Editing a nanobody against GutM

The target was the transcriptional regulator GutM from Aeromonas: MDSVNALIIVASGAWTLQMGFGFIQMQTFNKLIQKMAQCGDMKIGRSLGRFSSRVIVVFSHDHDGVIIDASIIKGRTVFARPNPFDAMIGQNVLNIHAVAMSGKFDKKTSEALRSAVS

The starting nanobody, numbered sequentially along its chain, was: QVQLQESGGGLVQAGGSLTLSCAVSGLISDLYRLGWFRQAPGKEREFVAAITLENGETYYTDSVKGRFTISRDNAKNTVFLQMNSLKPEDTAVYYCAARPKYDFFFSTLLLPIFYWGQGTQVTVSS

The two are predicted to dock like this:
């Protein structure tokens, strides 16, 4: 087997796997959003920048603005997945800007929180 | 896969106390957070309190802070809501709720976002 054909096979396999994981990640995120929206009103925020790690925060809140469920997604790859973001549970959405500016969170997370409520 | 059974509701005078219990059965290892919601007549269901199973952190809505305490008994797989200084505004059907763990490939596609109990009535008379 010549080395050019071997490189093509490996690159094609890697590309196919990456597309497969990207599809799964997108479907998982969409399903999470749909499920959280069933429990209350949704807020979604994301950090800026296309060349650095991205932070996405997602939370749902009840009619009084009290956050009932929250998730954070960090990373740049198709393996980034939602993790719990419990620091927000019980907080009112009206207070999120102040919490984001408190210095408790890294820059990207603070950007995502401010984006969710702007 | 998970079943929640509330108990401990009833009629109590304002200023009184009640303890609600939620017995959890089934695949308890699949759960991440347990909590209580309530629904007053003619109103939407609202958050009351939650406890994270892994670390025991607790969360409360502002209207119940200092009056209600959520706790759990690991040996009996039971979550409690101790309600003190009850007000007529606390009158509602109280629901136990369970949040499944996050799972990238499986639980987010197959499981509900919350499992719910049937509810227990709490009535606070003035």
């Amino acid at each position: 087997m010549d080395s050019v054909n071997a490189l093509i096979i490996v690159a094609s396999g890697a590309w196919t796997l990456q597309m497969g994981f990207g599809f799964i990640q997108m479907q998982t995120f969409n399903k999470l959003i749909q499920k959280m929206a069933q429990c209350g009103d949704m807020k979604i925020g994301r950090s800026l920048g296309r060349f650095s790690s991205r932070v996405i925060v997602v939370f749902s809140h009840d009619h009084d603005g009290v956050i009932i469920d929250a998730s954070i997604i960090k990373g740049r790859t198709v393996f980034a997945r939602p993790n719990p973001f419990d620091a927000m549970i019980g907080q009112n959405v009206l207070n999120i800007h102040a919490v984001a500016m408190s210095g408790k969170f890294d820059k990207k997370t603070s950007e995502a929180l401010r984006s969710a409520v702007s | 896969q998970v079943q929640l059974q509330e108990s401990g509701g009833g009629l109590v005078q304002a200023g009184g106390s009640l303890t609600l219990s939620c017995a959890v059965s089934g695949l308890i290892s699949d759960l991440y957070r347990l909590g209580w919601f309530r629904q007053a007549p003619g109103k939407e269901r609202e958050f009351v309190a939650a406890i994270t199973l892994e670390n025991g952190e607790t969360y409360y809505t502002d209207s119940v802070k200092g009056r209600f305490t959520i706790s759990r008994d690991n040996a009996k797989n039971t979550v409690f809501l101790q309600m003190n200084s009850l007000k007529p505004e606390d009158t509602a059907v109280y629901y136990c709720a369970a949040r499944p763990k996050y799972d990238f490939f499986f639980s987010t596609l197959l499981l509900p976002i919350f499992y719910w109990g049937q509810g227990t009535q709490v009535t606070v008379s003035s």

Every structure and outcome here was a computed prediction, and none was measured in an experiment.

The first trial was R33V, and here was the deal: predicted binding was far worse. The binder's R33, in CDR1, had formed salt bridges with target D69 and D86, hydrogen-bonded to the backbone of I68 and rested against I89. The variant could not be placed reliably, probably because valine offered neither the reach nor the charge. The starting design remained the running best.

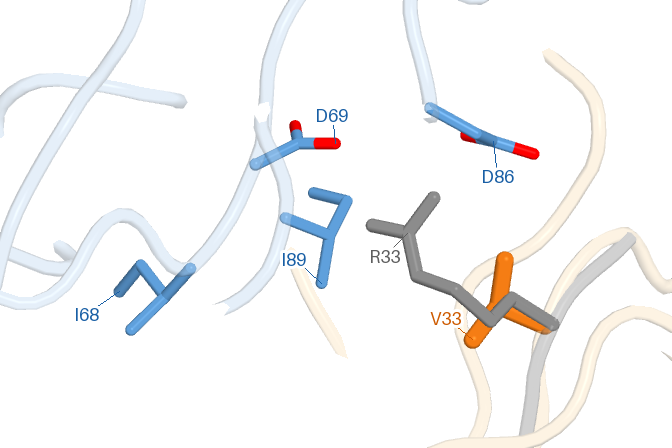
R33V beside target I68, D69, D86 and I89, with the old side chain gray, the new one orange and target residues blue. The close-ups each come from a single predicted structure, whose polar contacts are dashed; the text counts only contacts that most of the models share.

Variant Y102R+T108Q+L109Y gave a predicted loss of affinity and was dropped. In the binder's CDR3, Y102 had hydrogen-bonded to target S71 and the A70 backbone while lying against P82 and P84. Binder T108 had met target T28 and K35, and binder L109 had touched target K31. Losing the ring beside those prolines may have hurt, but no dependable structure emerged to show it.

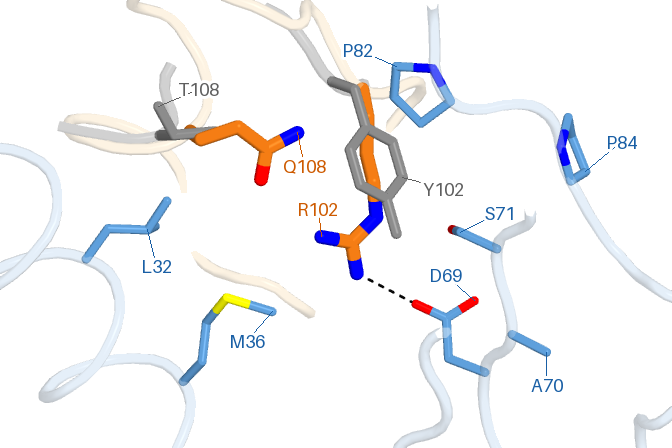
Y102R+T108Q near target A70, S71, P82 and P84.

Assuming the binder acquired Y32L+R33E+Y102H, the complex was expected to be far less stable. Binder Y32 had packed against target P84 and hydrogen-bonded to D86, a bond leucine's side chain could not make. The new arrangement was uncertain, but glutamate at binder position 33 would plausibly have repelled the target aspartates that arginine had attracted.

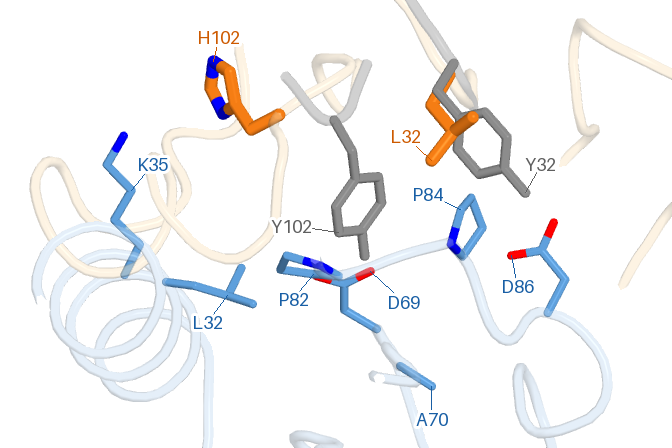
Y32L+Y102H near target A70, P82, P84 and D86.

As a result of R99Y+F104I+F114M, predicted affinity fell steeply. Binder R99 had paired with target D69, binder F104 had lain against target I24 and R81, and binder F114 against target C39 and D69. A charge and both phenyl rings were replaced together, and the fit was left unresolved, so I could not divide the blame.

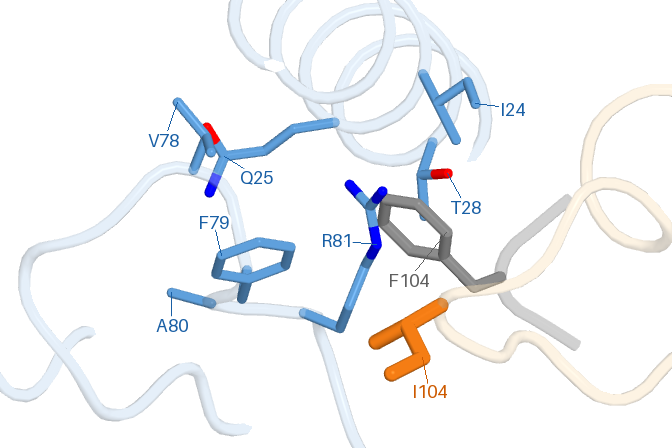
F104I near target I24, T28 and R81.

After R99N+F104Y+S107W, the binder was predicted to bind much more loosely, with no settled orientation. Again it gave up an arginine facing target D69. Binder S107 had reached target K35 through a backbone hydrogen bond, and a bulky tryptophan might have crowded that part of the loop.

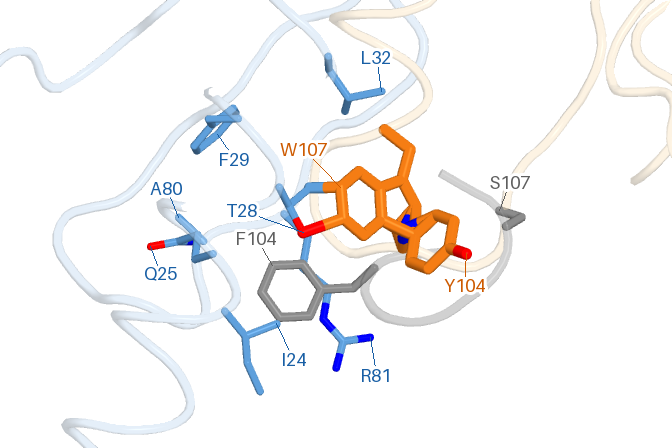
F104Y+S107W near target I24, T28, L32 and R81.

With Y59N+L109Y+F114N, the story was far worse predicted binding. Binder Y59, in CDR2, had covered target D86 and I89. Both it and binder F114 became small, polar asparagines, while the leucine beside target K31 grew into tyrosine. Lost aromatic packing seemed a reasonable explanation, though the new contacts could not be established.

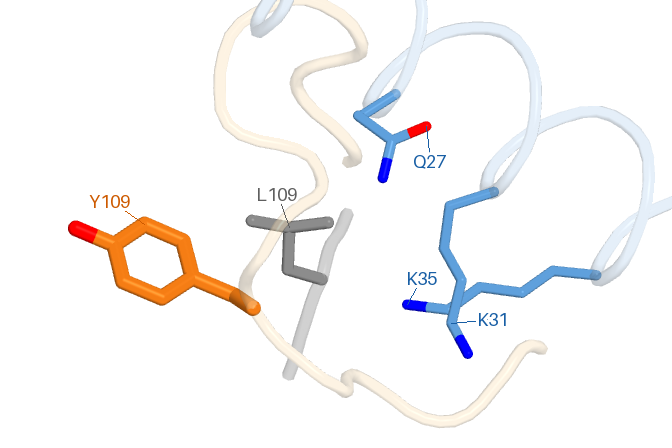
L109Y near target Q27, K31 and K35.

Variant T52Y+Y59K+R99K brought a large predicted affinity loss. Binder T52 had hydrogen-bonded to target D86, which binder Y59 also touched. No trustworthy complex emerged, even though lysine preserved the charge at binder position 99. Either arginine's shape mattered there, or the CDR2 edits did the damage, or both.

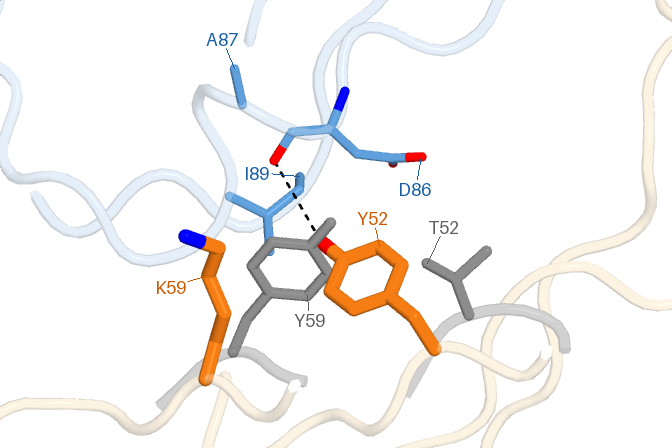
T52Y+Y59K beside target D86, A87 and I89.

Given Y32I+R33D+L109Y, the modelled complex was far less stable, and its geometry unclear. The edits removed the hydroxyl that had bonded to target D86, enlarged the residue by target K31 and put an acid where arginine had bridged target D69 and D86. Charge repulsion was again a suspect. The starting design was still the running best.

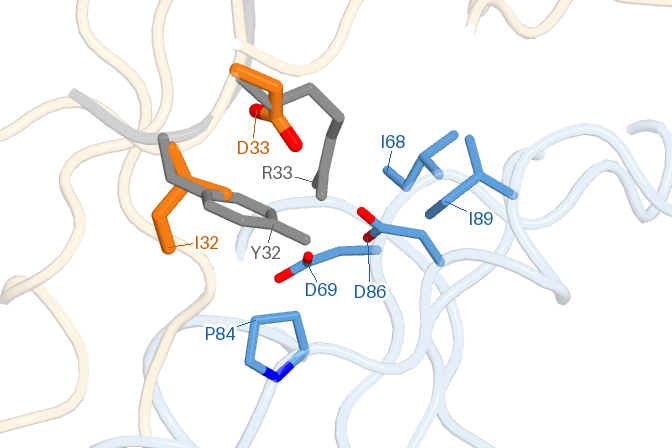
Y32I+R33D near target D69, P84 and D86.

After L111G, the binder was predicted to bind more tightly, and this became the running best. Binder position 111 made a backbone hydrogen bond to target K35 both before and after, so that bond had not needed leucine. Elsewhere, binder T108 lost its packing against target T28. These contacts did not explain the gain, although glycine may have let CDR3 adopt a more comfortable shape.

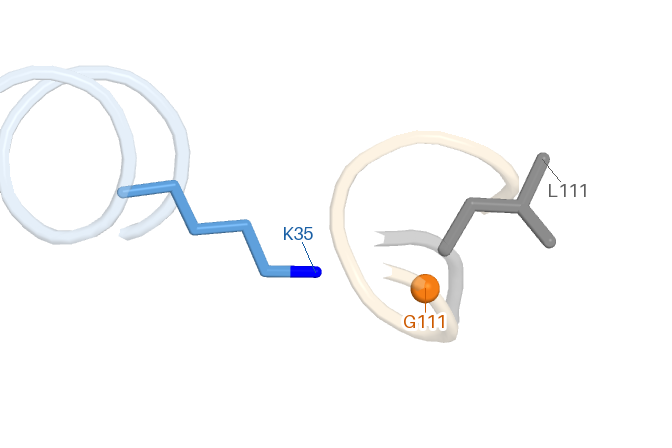
L111G beside target K35.

For R33L+P112K, the verdict was far worse predicted binding than the running best. Binder P112 had made no lasting contact, though it may have stiffened CDR3. Leucine at binder position 33 could not replace the salt bridges to target D69 and D86, and as in the other trials lacking that arginine, the binder found no convincing position.

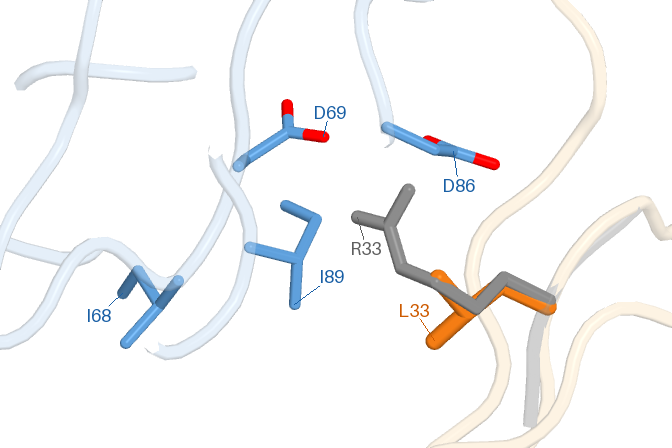
R33L beside target I68, D69, D86 and I89.

Variant R99I+Y102R+D103S showed a large loss in computed affinity, with no clear binding arrangement. Binder D103 had only grazed target R81. The likelier costs were binder R99's salt bridge to target D69 and binder Y102's seat against target L32, S71 and P82 through P84. The L111G design stayed the running best.

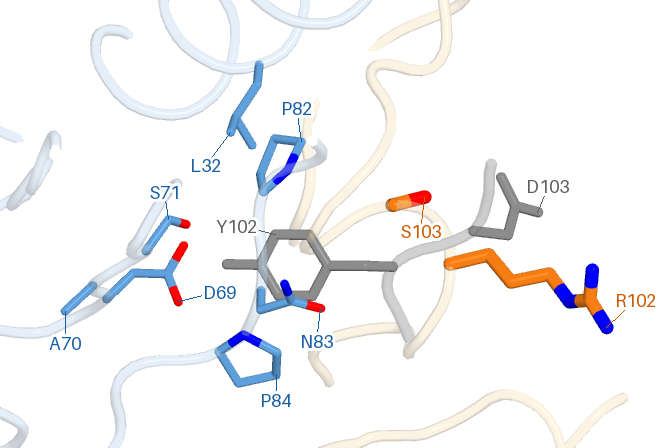
Y102R+D103S near target L32, S71, P82, N83 and P84.

Once the binder acquired F106G+S107D, the complex was expected to be more stable, and both edits were carried forward. Neither position had held a steady contact in the running best. Now binder D107 formed a salt bridge with target K35 and leaned on K31, while binder G106 brushed target T28, L32, R81 and P82. Binder F105 gained packing on target T28 and binder T108 a hydrogen bond to target K35, although binder L109 left target K31. An acid plausibly suited these helix lysines, and glycine may have made room for its approach, but neither edit was tried alone.

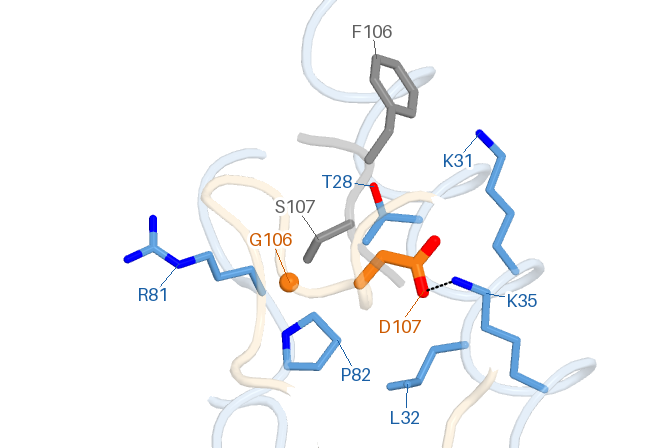
F106G+S107D near target T28, K31, L32 and K35.

As a result of Y32R+T108V+L110Y, predicted affinity increased, giving a new running best. Binder R32 kept the packing on target P84 and replaced the hydrogen bond to D86 with a salt bridge. Binder V108 packed against target K35 where threonine had hydrogen-bonded, and binder position 110 still had no consistent partner. Binder Y102 and D103 gained backbone-mediated hydrogen bonds to target A70 and R81 respectively, while binder G111 lost its bond to target K35. The added charge pair was an appealing explanation, but the credit belonged to the set.

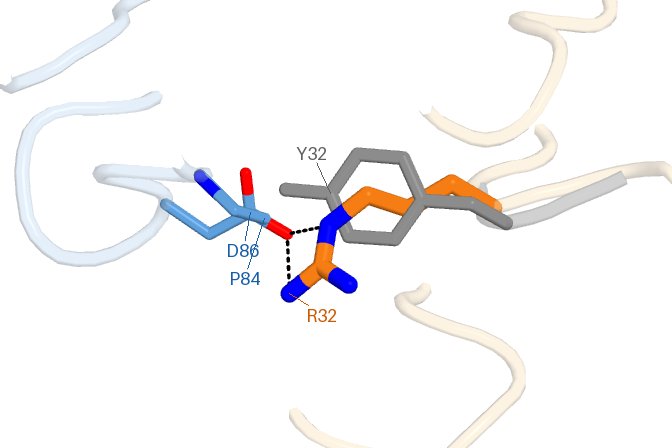
Y32R beside target P84 and D86.

After F114S, the binder was expected to hold on far more loosely, and the edit was discarded. In the running best, the phenyl ring had sat against target C39 and I68. The variant yielded no reliable complex, suggesting that serine was too small and polar to cover this hydrophobic patch.

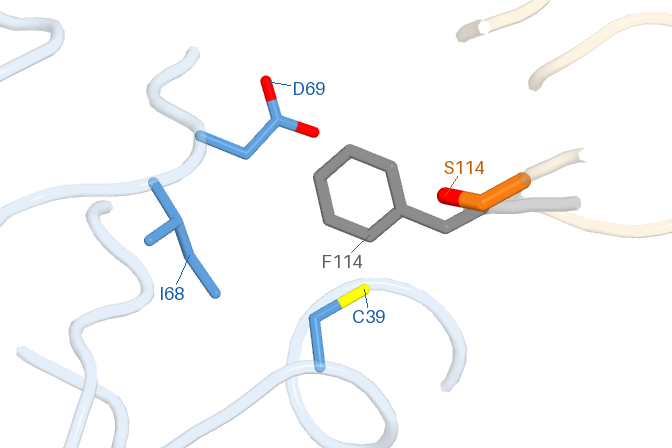
F114S beside target C39, I68 and D69.

Here was the deal with T52V: predicted binding was about the same, and the running best kept its threonine. The similarly sized valine traded a hydrogen bond to target D86 for packing against it. Binder Y59 gained contact with target A87, and binder D103 lost its bond to target R81. The hydroxyl therefore seemed dispensable.

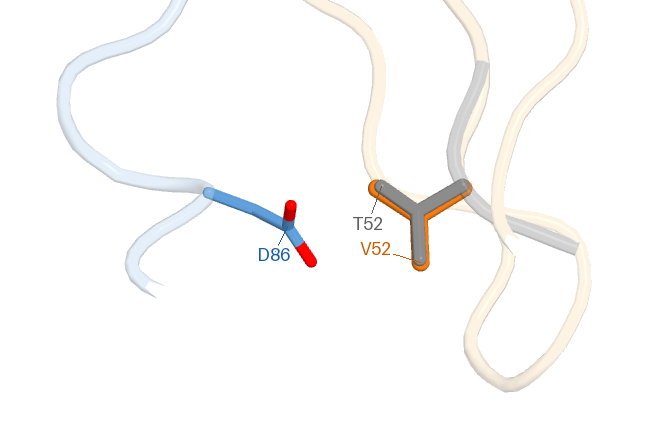
T52V beside target D86.

Variant I113K led to a predicted affinity loss and was set aside. Lysine kept isoleucine's packing on target K35, M36 and C39 and added a salt bridge to D69. Binder D107 also gained contact with target L32, and binder G111 regained its bond to target K35. However, that target lysine lost its salt bridge to binder D107 and its packing with binder V108, while binder D103 lost its bond to target R81. A positive charge beside target K35 may have disturbed more than the new bridge repaid.

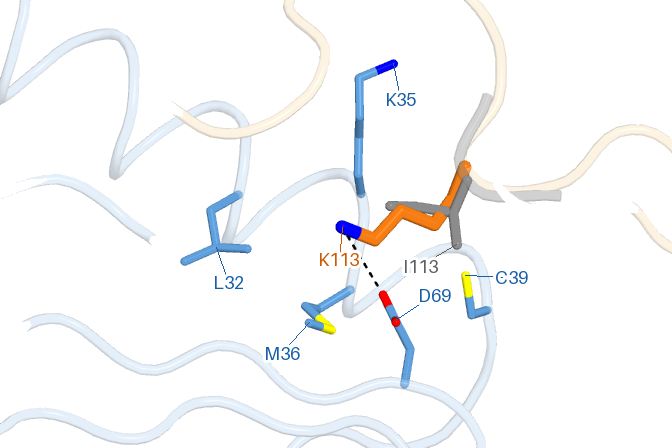
I113K near target K35, M36, C39 and D69.

The overall best carried Y32R+F106G+S107D+T108V+L110Y+L111G and was predicted to bind far better than the start, with a confidently modelled interface: QVQLQESGGGLVQAGGSLTLSCAVSGLISDLRRLGWFRQAPGKEREFVAAITLENGETYYTDSVKGRFTISRDNAKNTVFLQMNSLKPEDTAVYYCAARPKYDFFGDVLYGPIFYWGQGTQVTVSS

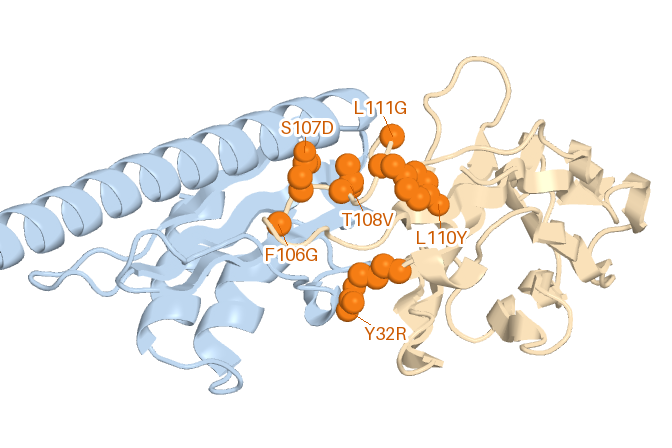
The whole final complex, with the target pale blue, the binder pale orange and side chains that differ from the start as orange spheres.

So what did GutM want from a binder? The predictions favored arginines at binder positions 32, 33 and 99, facing the target's acidic D69 and D86, with the clearest evidence for R33. They favored hydrophobic cover from binder F114 over target C39 and I68, and from binder I113 over target M36 and C39. Binder Y59 and Y102 supplied aromatic packing, though they were only changed alongside other residues. Framework F37 and F47 lay against target I68 and were never varied.

Along the target helix bearing K31 and K35, the predictions favored a binder loop with glycine at 111 and the pairing of G106 with acidic D107. Binder position 52 accepted threonine or valine. The things to avoid, by these predictions, were removing or reversing the charge at binder position 33, a small polar residue at 114, and lysine at 113, even though it offered another salt bridge.